# Nanobody substitutions against an aminoglycoside resistance protein

The target is an aminoglycoside resistance protein from Nocardioides. Its site is mostly helical and rich in acidic residues, interspersed with arginines and hydrophobic side chains. Every structure and outcome here is computed, and none is measured.

Target sequence: MARSLVGEWGLTPDPDEDWGRSSHVVPVRTADGVPAVLKVATADPGTEHAALALQHWGGRGAVRLLRADPRRRAVLLERLERRDLTQDWDVHACEAVADLYRLLHVPAPPQLRPLTEHVGRHVDRLAALPRDAPLPRRMVEQCLAHLRDLGADTASTGTLVHGDLHYGNVLADTTGEWVAIAPQALSGDPHWEPAPLLWNRLEEAEGDVRRTVRVRFETVVDAAGLDEDRARAWAVVRLVLNAFWSVRSERPDPAYVTRMLTVLKAVQS

Starting nanobody: QLQLVESGGGLVQAGGSMRLSCAASRNVDFRSMGWHRQAPGKQRELVAKIIRDFTFYADSVKGRFTISRDNTKNTVYLQMNSLKVEDTAVYYCAARVRETKELYWGQGTQVTVSS

This is the structural model for those sequences.
């Protein structure tokens, strides 16, 4: 798919880039010689509106969209530097992510799914989860309580959120500024945004996950000027839903569930 | 209206010590207080911050600098030991008000470390 689009769109593969690792991401040049990246996503519901969100941001805080074919889930993006936040000092990375919120959190276009609808579709199945499931009932009930309160609040929708903003999804542009990629965009709540920082890049915690998670949470909430109780409520919801999805999947991952529950306990401590 | 007033900067020889202070012009409940610095030709960088009961330090100052706050006076301090020439910068106090979430900055104080 990606290689056929190269010809169709008049693109030239760029031999100095490492595209052998993924056939879905191809470094290219346009016919005018502009460096770009051709990305072809699988039919993942999370990426359904990625092109719309990138277009709406217009290159402000997010990678510039050059061309899109929604039927083939293909986008042509400006080329960024290969440096991302995964190598940065954790406090600096969390502050950089918080700075991006100011550019990204604009009024959502009407085509985006409301966050409350996105999470609300899991309520009945989550509530019906057996008591002996590897997801403690107390945490399920806590999540359901938050969903009731957040679901009734009009502030829970209306803002364009990235949805997956963490270390590996923030790259440097050619001027050295940080830029977001790979949105899972919703019409949501800015307080939904911090949680991906909490469960990504945990290998560096060196046995102190509680401190690592708390440092990240306190840093990003402070830097972004967010309400900590509301940000914590959304983080609880996301972590419980992540664990729930894994418990219900065709190929459950107990280590992933344990990680989500560990982060959940840490963010509340 | 609310102002942060820095003091304690100046000239010091390498290896020396210095203490910066930053006081709020009125009694305010701050969520966080901290110090940033900007060397000539460089971007402003975080040096140290207190958020609730957590303290954070840039790697370049860890072990040499200590941040502390006096909640009764809404004052934050930066104790700087074993100073290096590369610590030369304008140091800015910053504080975020808990209730309003507003971030305030001081005007800055120059720290110069001579070899």
């Amino acid at each position: 798919m990606a290689r056929s689009l190269v010809g169709e769109w008049g693109l030239t593969p760029d031999p100095d880039e490492d595209w052998g690792r993924s056939s879905h991401v191809v470094p290219v040049r346009t016919a005018d010689g502009v460096p770009a990246v051709l990305k072809v996503a699988t039919a993942d519901p999370g990426t359904e509106h990625a092109a719309l969100a990138l277009q709406h941001w217009g290159g402000r805080g997010a990678v510039r969209l050059l061309r899109a074919d929604p039927r083939r889930r293909a986008v042509l993006l400006e080329r960024l530097e290969r440096r991302d936040l995964t190598q940065d000092w954790d406090v600096h990375a969390c502050e950089a992510v918080a700075d991006l919120y100011r550019l990204l959190h604009v009024p959502a276009p009407p085509q985006l799914r409301p966050l409350t609808e996105h999470v609300g579709r899991h309520v009945d199945r989550l509530a019906a989860l057996p008591r002996d499931a590897p997801l403690p009932r107390r945490m399920v009930e806590q999540c359901l309580a938050h969903l009731r309160d957040l679901g009734a609040d009009t502030a829970s929708t209306g803002t364009l959120v990235h949805g997956d903003l963490h270390y590996g999804n923030v790259l440097a542009d050619t001027t050295g500024e940080w830029v977001a990629i790979a949105p899972q965009a919703l019409s949501g709540d800015p307080h939904w945004e911090p949680a991906p920082l909490l469960w990504n890049r945990l290998e560096e915690a060196e046995g102190d996950v509680r401190r690592t998670v708390r440092v990240r949470f306190e840093t990003v909430v402070d830097a972004a000027g967010l309400d900590e109780d509301r940000a914590r409520a959304w983080a609880v919801v996301r972590l419980v839903l992540n664990a729930f999805w894994s418990v219900r999947s065709e190929r459950p991952d107990p280590a992933y569930v344990t990680r989500m529950l560990t982060v959940l306990k840490a963010v509340q401590s | 209206q609310l102002q942060l007033v820095e003091s304690g900067g100046g000239l010091v020889q390498a290896g020396g010590s210095m203490r910066l202070s930053c006081a709020a012009s009125r009694n305010v409940d701050f969520r966080s207080m901290g110090w940033h610095r900007q060397a000539p030709g460089k971007q402003r960088e975080l040096v140290a911050k207190i958020i609730r009961d957590f303290t954070f330090y840039a790697d370049s100052v860890k072990g040499r600098f200590t941040i502390s706050r006096d909640n009764t006076k809404n004052t934050v301090y930066l104790q700087m030991n074993s100073l290096k020439v590369e610590d030369t910068a304008v140091y800015y106090c910053a504080a975020r008000v808990r209730e309003t979430k507003e971030l305030y900055w001081g005007q800055g104080t120059q720290v110069t470390v001579s070899s």

Each round makes substitutions in the reference, the best binder so far, which is initially the starting nanobody. CDR1, CDR2 and CDR3 are its binding loops.

## The acidic patch around target Asp222

Q: Binder Ile51, in CDR2, rests against target Glu218 and Asp222. Is I51K deleterious to binding?

A: Yes, severely, in the prediction. No reliable pose emerges. Despite the nearby acids, lysine may be too long for this position.

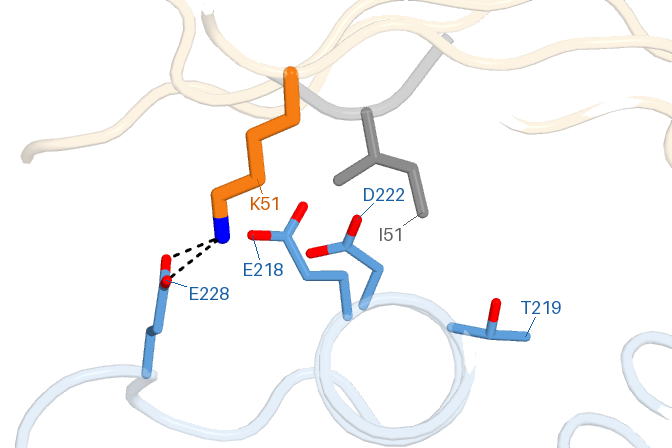
I51K near target Glu218 and Asp222, with the old side chain gray, the new one orange and target residues blue. Only one of the repeated predictions is pictured each time, with dashes for its possible hydrogen bonds; the text follows the consensus of the predictions, so the two can differ.

Q: In CDR3, binder Arg96 forms a salt bridge with target Asp222 and hydrogen bonds to the backbone of Asp222 and Ala223. Binder Lys101 lies along the target's Gly225–Asp227 loop. What consequence does R96H/K101R have?

A: Predicted binding becomes much weaker, with no dependable pose. Histidine may be unable to reproduce arginine's bonds, though this round cannot separate the substitutions.

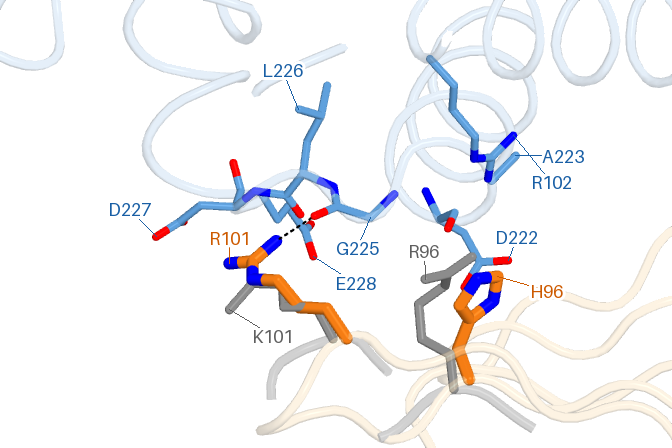
R96H/K101R beside target Asp222, Ala223 and Gly225–Asp227.

Q: R96L/K101R replaces the same partners of target Asp222 and its neighboring loop. Does the variant lose or gain affinity?

A: It loses much of its predicted affinity and cannot be placed reliably. Leucine's side chain forms no hydrogen bonds, a plausible cause, although K101R may contribute.

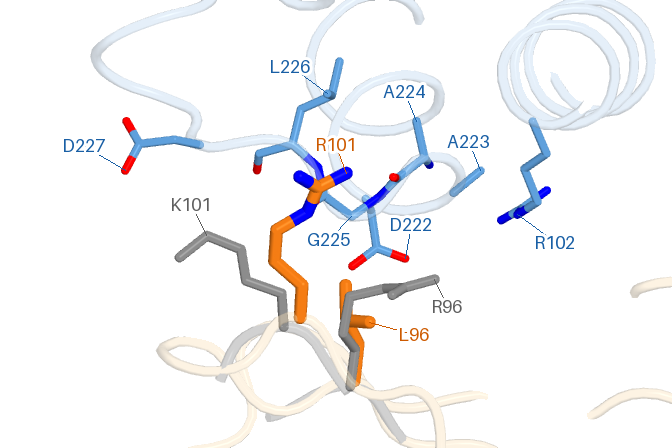
R96L/K101R laid onto the reference pose, near target Asp222 and Gly225.

Q: Binder Arg31, in CDR1, pairs with target Glu218, Asp222 and Glu228, and binder Lys49 with target Glu95 and Asp222. Is R31H/K49T worth synthesizing for tighter binding?

A: No, it is predicted to bind far worse. Its pose is uncertain, but removing both positive charges probably leaves these acids short of partners.

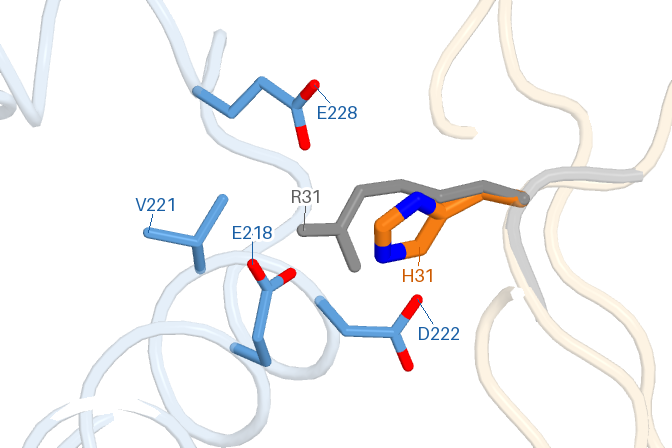
R31H laid onto the reference pose, near target Glu218, Asp222 and Glu228.

## CDR2 and its neighbors

Q: What should we expect from I51P, which replaces the isoleucine touching target Glu218 and Asp222?

A: Much weaker computed binding, without a convincing pose. Proline restricts the backbone and lacks an amide hydrogen, so it may distort CDR2.

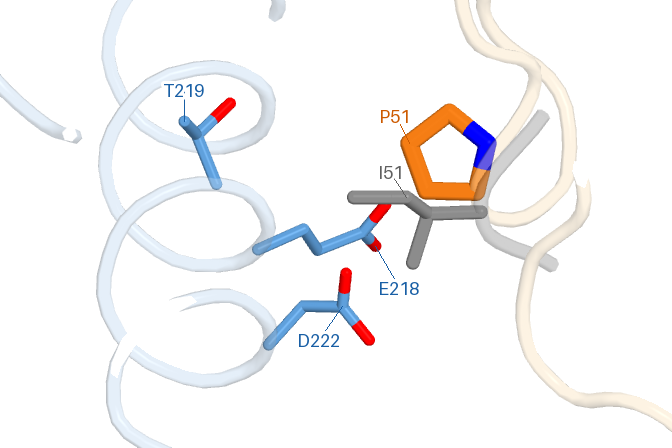
I51P beside target Glu218, Thr219 and Asp222.

Q: Binder Tyr57 only grazes target Trp89. Is Y57F an improvement or a regression?

A: Neither; it is modelled about on par, and the reference stays. Phenylalanine makes the same marginal contact, suggesting that the hydroxyl matters little.

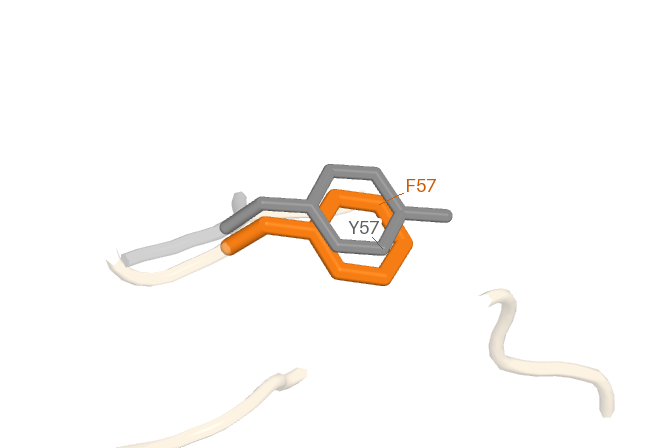
Y57F, with no target residue close enough to draw.

Q: Binder Phe54 leans on target Arg214 and Glu218, and binder Ile51 on target Glu218 and Asp222. Is I51R/F54Y deleterious?

A: Yes, predicted binding falls sharply, and no trustworthy pose remains. Arginine may crowd position 51, as lysine might, but tyrosine's effect is not isolated.

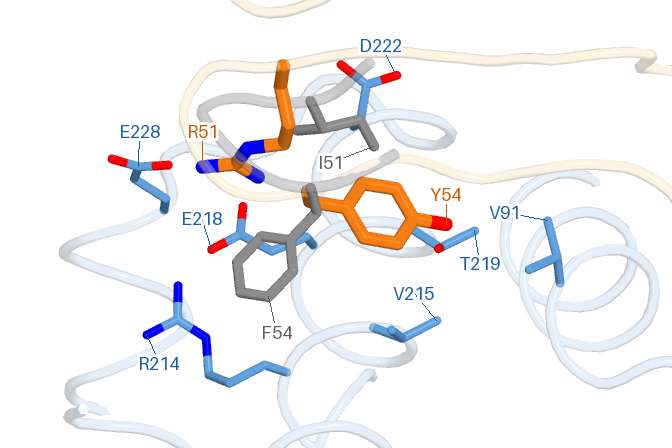
I51R/F54Y laid onto the reference pose, near target Arg214, Glu218 and Asp222.

## Side chains facing target Glu218 and Asp222

Q: Binder Arg52 pairs with target Glu218 and Glu228, close to target Arg214 and Arg232. Binder Arg96 pairs with target Asp222. What consequence does R52D/R96E have?

A: Modelled binding becomes far weaker, and the pose is unresolved. Both charge reversals probably turn attraction to the target's acids into repulsion.

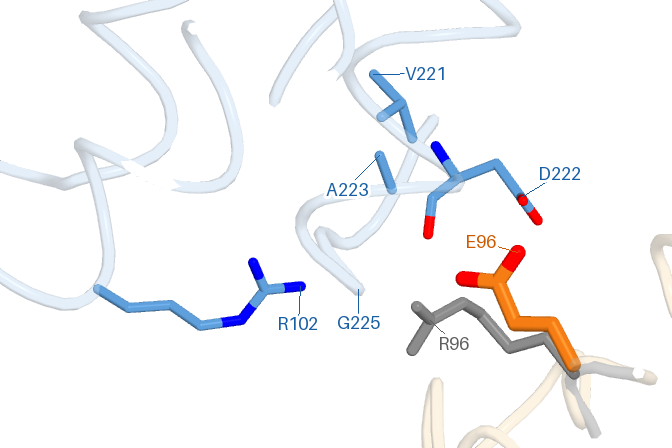
R96E laid onto the reference pose, near target Arg102 and Asp222.

Q: R96N/K101S replaces the arginine bonded to target Asp222 and Ala223, and the lysine against target Gly225–Asp227. Is affinity lost or gained?

A: Neither, by prediction, so the reference stays. Binder Asn96 hydrogen-bonds to the backbone of target Asp222, and binder Ser101 to that of target Leu226. Binder His36 gains a hydrogen bond to target Glu95, and binder Gln43 bonds to target Gly176 and Glu177. These may offset losing the salt bridge and binder Phe54's contact with target Glu218.

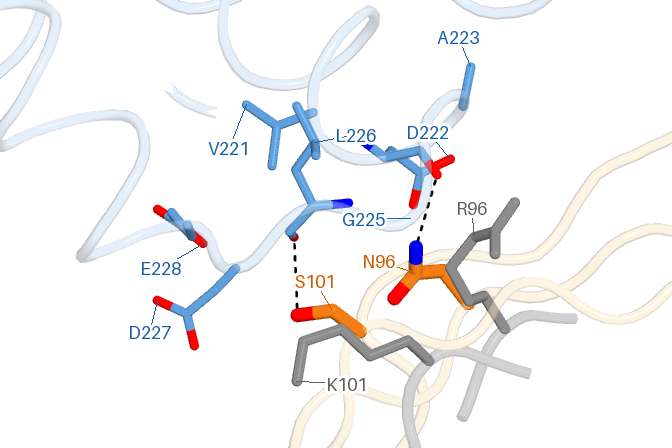
R96N/K101S beside target Asp222, Gly225 and Leu226.

Q: Binder Ser32 and Arg96 both hydrogen-bond to target Asp222. Is S32R/R96K worth making for tighter binding?

A: No, expected binding is far worse, with no credible pose. Arginine may not fit serine's space, or lysine may miss bonds that Arg96 makes.

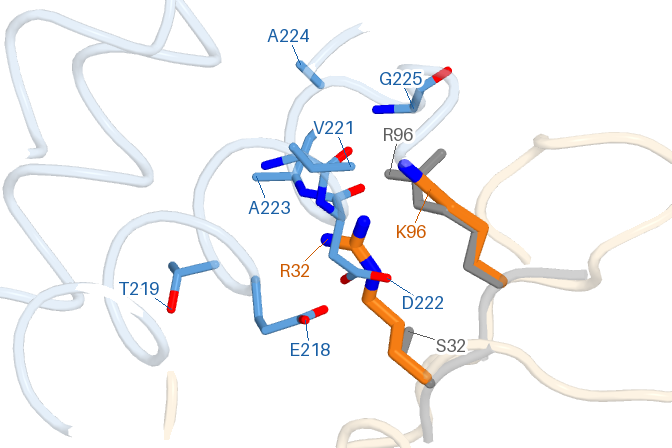
S32R/R96K laid onto the reference pose, near target Asp222 and Ala223.

Q: What might I51N do to binding strength, given isoleucine's packing against target Glu218 and Asp222?

A: Little, according to the prediction, and it is not kept. Binder Asn51 hydrogen-bonds to target Asp222 in a different pose. A compact polar residue can apparently compensate for the lost packing.

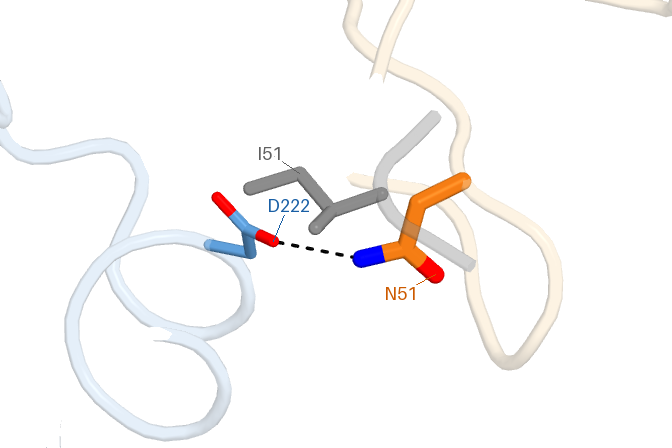
I51N beside target Asp222, with the old binder laid onto the new pose.

Q: R96H alone replaces the arginine that holds target Asp222 and Ala223. Is it an improvement or a regression?

A: A large predicted regression, leaving no reliable pose. This substitution could therefore account for the R96H/K101R result. Since asparagine is tolerated alongside K101S, histidine's shape may matter as well as the lost charge.

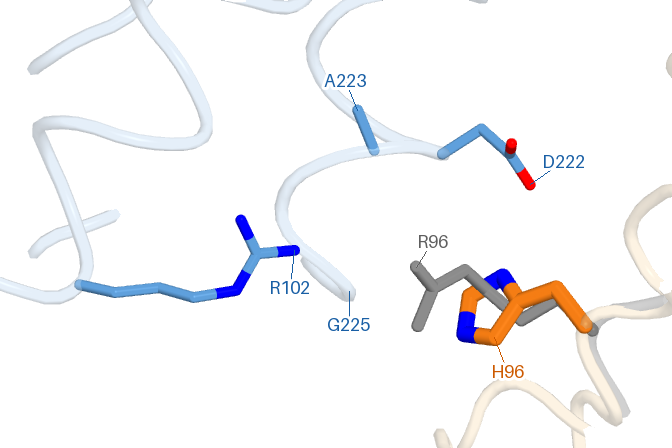
R96H near target Arg102, Asp222, Ala223 and Gly225.

Q: Binder Arg31 forms salt bridges with target Glu218, Asp222 and Glu228. Is R31L deleterious?

A: Yes, computed binding is much poorer and the placement uncertain. Nonpolar leucine presumably leaves this cluster of carboxylates without a key counter-charge.

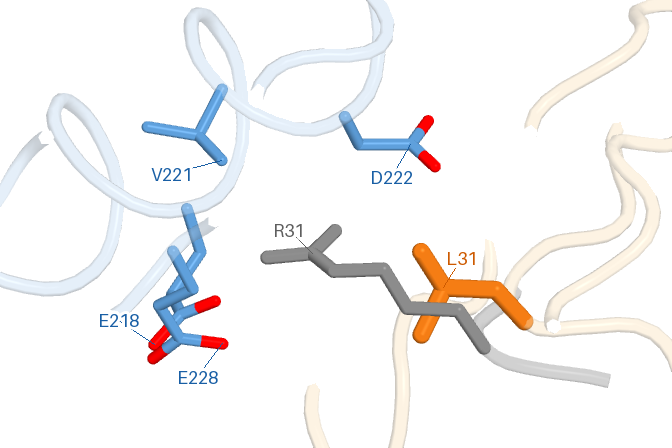
R31L near target Glu218, Asp222 and Glu228.

Q: Binder Arg31 faces those same acids, while binder Phe54 contacts target Arg214 and Glu218. What consequence does R31K/F54W have?

A: Predicted binding weakens greatly, with no settled pose. Lysine keeps the charge but lacks arginine's branched tip, and tryptophan adds bulk. Either could be responsible.

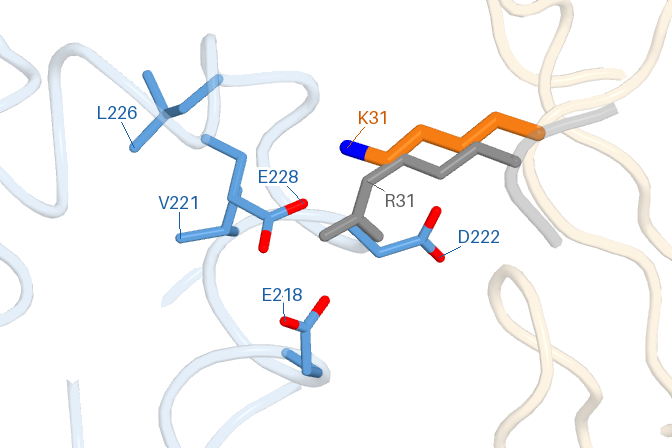
R31K near target Glu218, Asp222 and Glu228.

## CDR2 along the target helix

Q: F54L replaces the aromatic ring lying against target Arg214 and Glu218. Does the variant lose or gain affinity?

A: It gains greatly in predicted affinity and becomes the reference. Binder Leu54 keeps both contacts and adds target Val215. Binder Asp53 gains a salt bridge to target Arg214, and binder Arg98 takes over from Arg52 in pairing with target Glu228. The smaller side chain probably lets CDR2 fit the helix more closely.

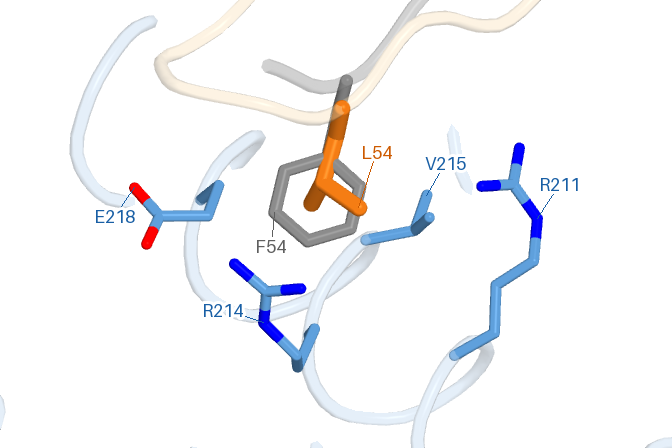
F54L beside target Arg211, Arg214, Val215 and Glu218.

Q: With Leu54 in place, binder Ile51 still touches target Glu218 and Asp222, and binder Arg96 still pairs with the latter. What should we expect from I51T/R96H?

A: Far weaker modelled binding, and no dependable pose. R96H is the likely cause given its earlier result, so threonine cannot be judged.

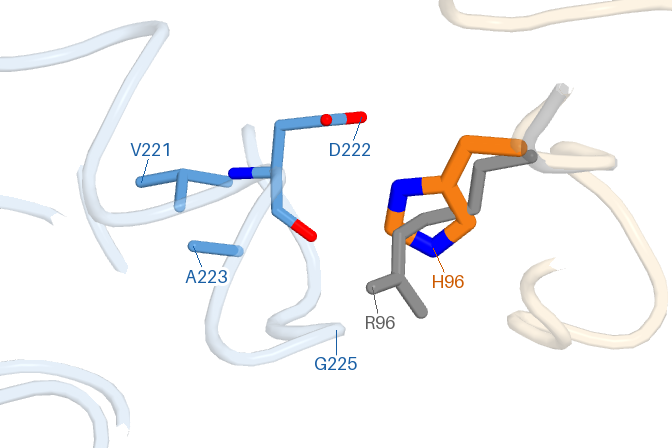
R96H laid onto the reference pose, near target Asp222 and Ala223.

Q: Binder Arg52 now pairs with target Glu218, and binder Phe56 covers target Val91 and Val215. Is R52K/F56V an improvement or a regression?

A: A predicted improvement, and it becomes the reference. Binder Lys52 packs and forms salt bridges with target Glu218 and Glu228, though it remains near target Arg214 and Arg232, and binder Arg98 loses its bridge. Binder Val56 retains both valine contacts, and binder Ile51 adds target Thr219. A closer fit may explain the gain, but neither substitution can be credited alone.

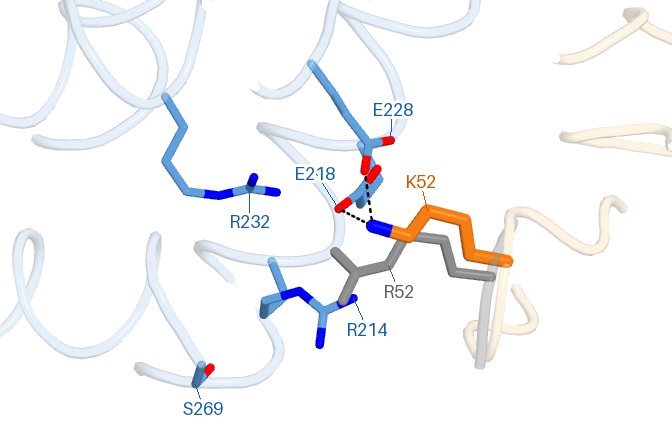
R52K among target Arg214, Glu218, Glu228 and Arg232.

## The whole interface

The best design carries R52K/F54L/F56V and is predicted to bind far better than the start, with a confidently modelled interface.

Final sequence: QLQLVESGGGLVQAGGSMRLSCAASRNVDFRSMGWHRQAPGKQRELVAKIIKDLTVYADSVKGRFTISRDNTKNTVYLQMNSLKVEDTAVYYCAARVRETKELYWGQGTQVTVSS

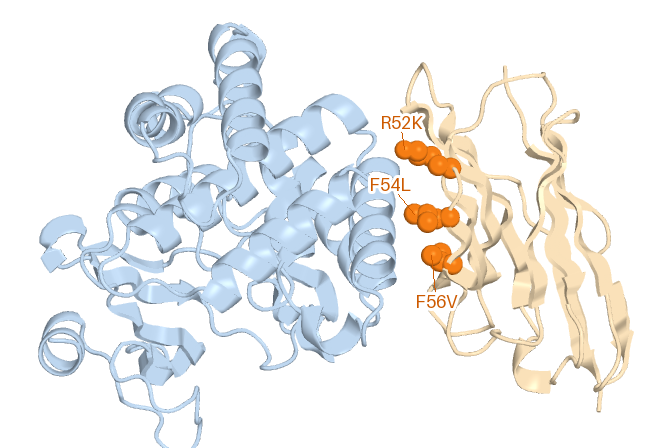
The final complex, with the target pale blue, the binder pale orange and the R52K/F54L/F56V side chains as orange spheres.

The predictions favor positive charges and hydrogen-bond donors around target Glu218, Asp222 and Glu228, supplied by binder Arg31, Ser32, Lys49, Lys52 and Arg96. Single substitutions support Arg31 and Arg96 most directly, although Asn96 with Ser101 performs comparably.

Along the helix, they favor modest aliphatic side chains: binder Ile51, Val56 (tested only with Lys52) and above all Leu54. The hydroxyl of binder Tyr57 appears dispensable.

They argue against lysine or proline at binder position 51, leucine at 31, histidine at 96, and acids at 52 and 96 together. Even at this acidic site, a positive charge seems useful only where its side chain fits.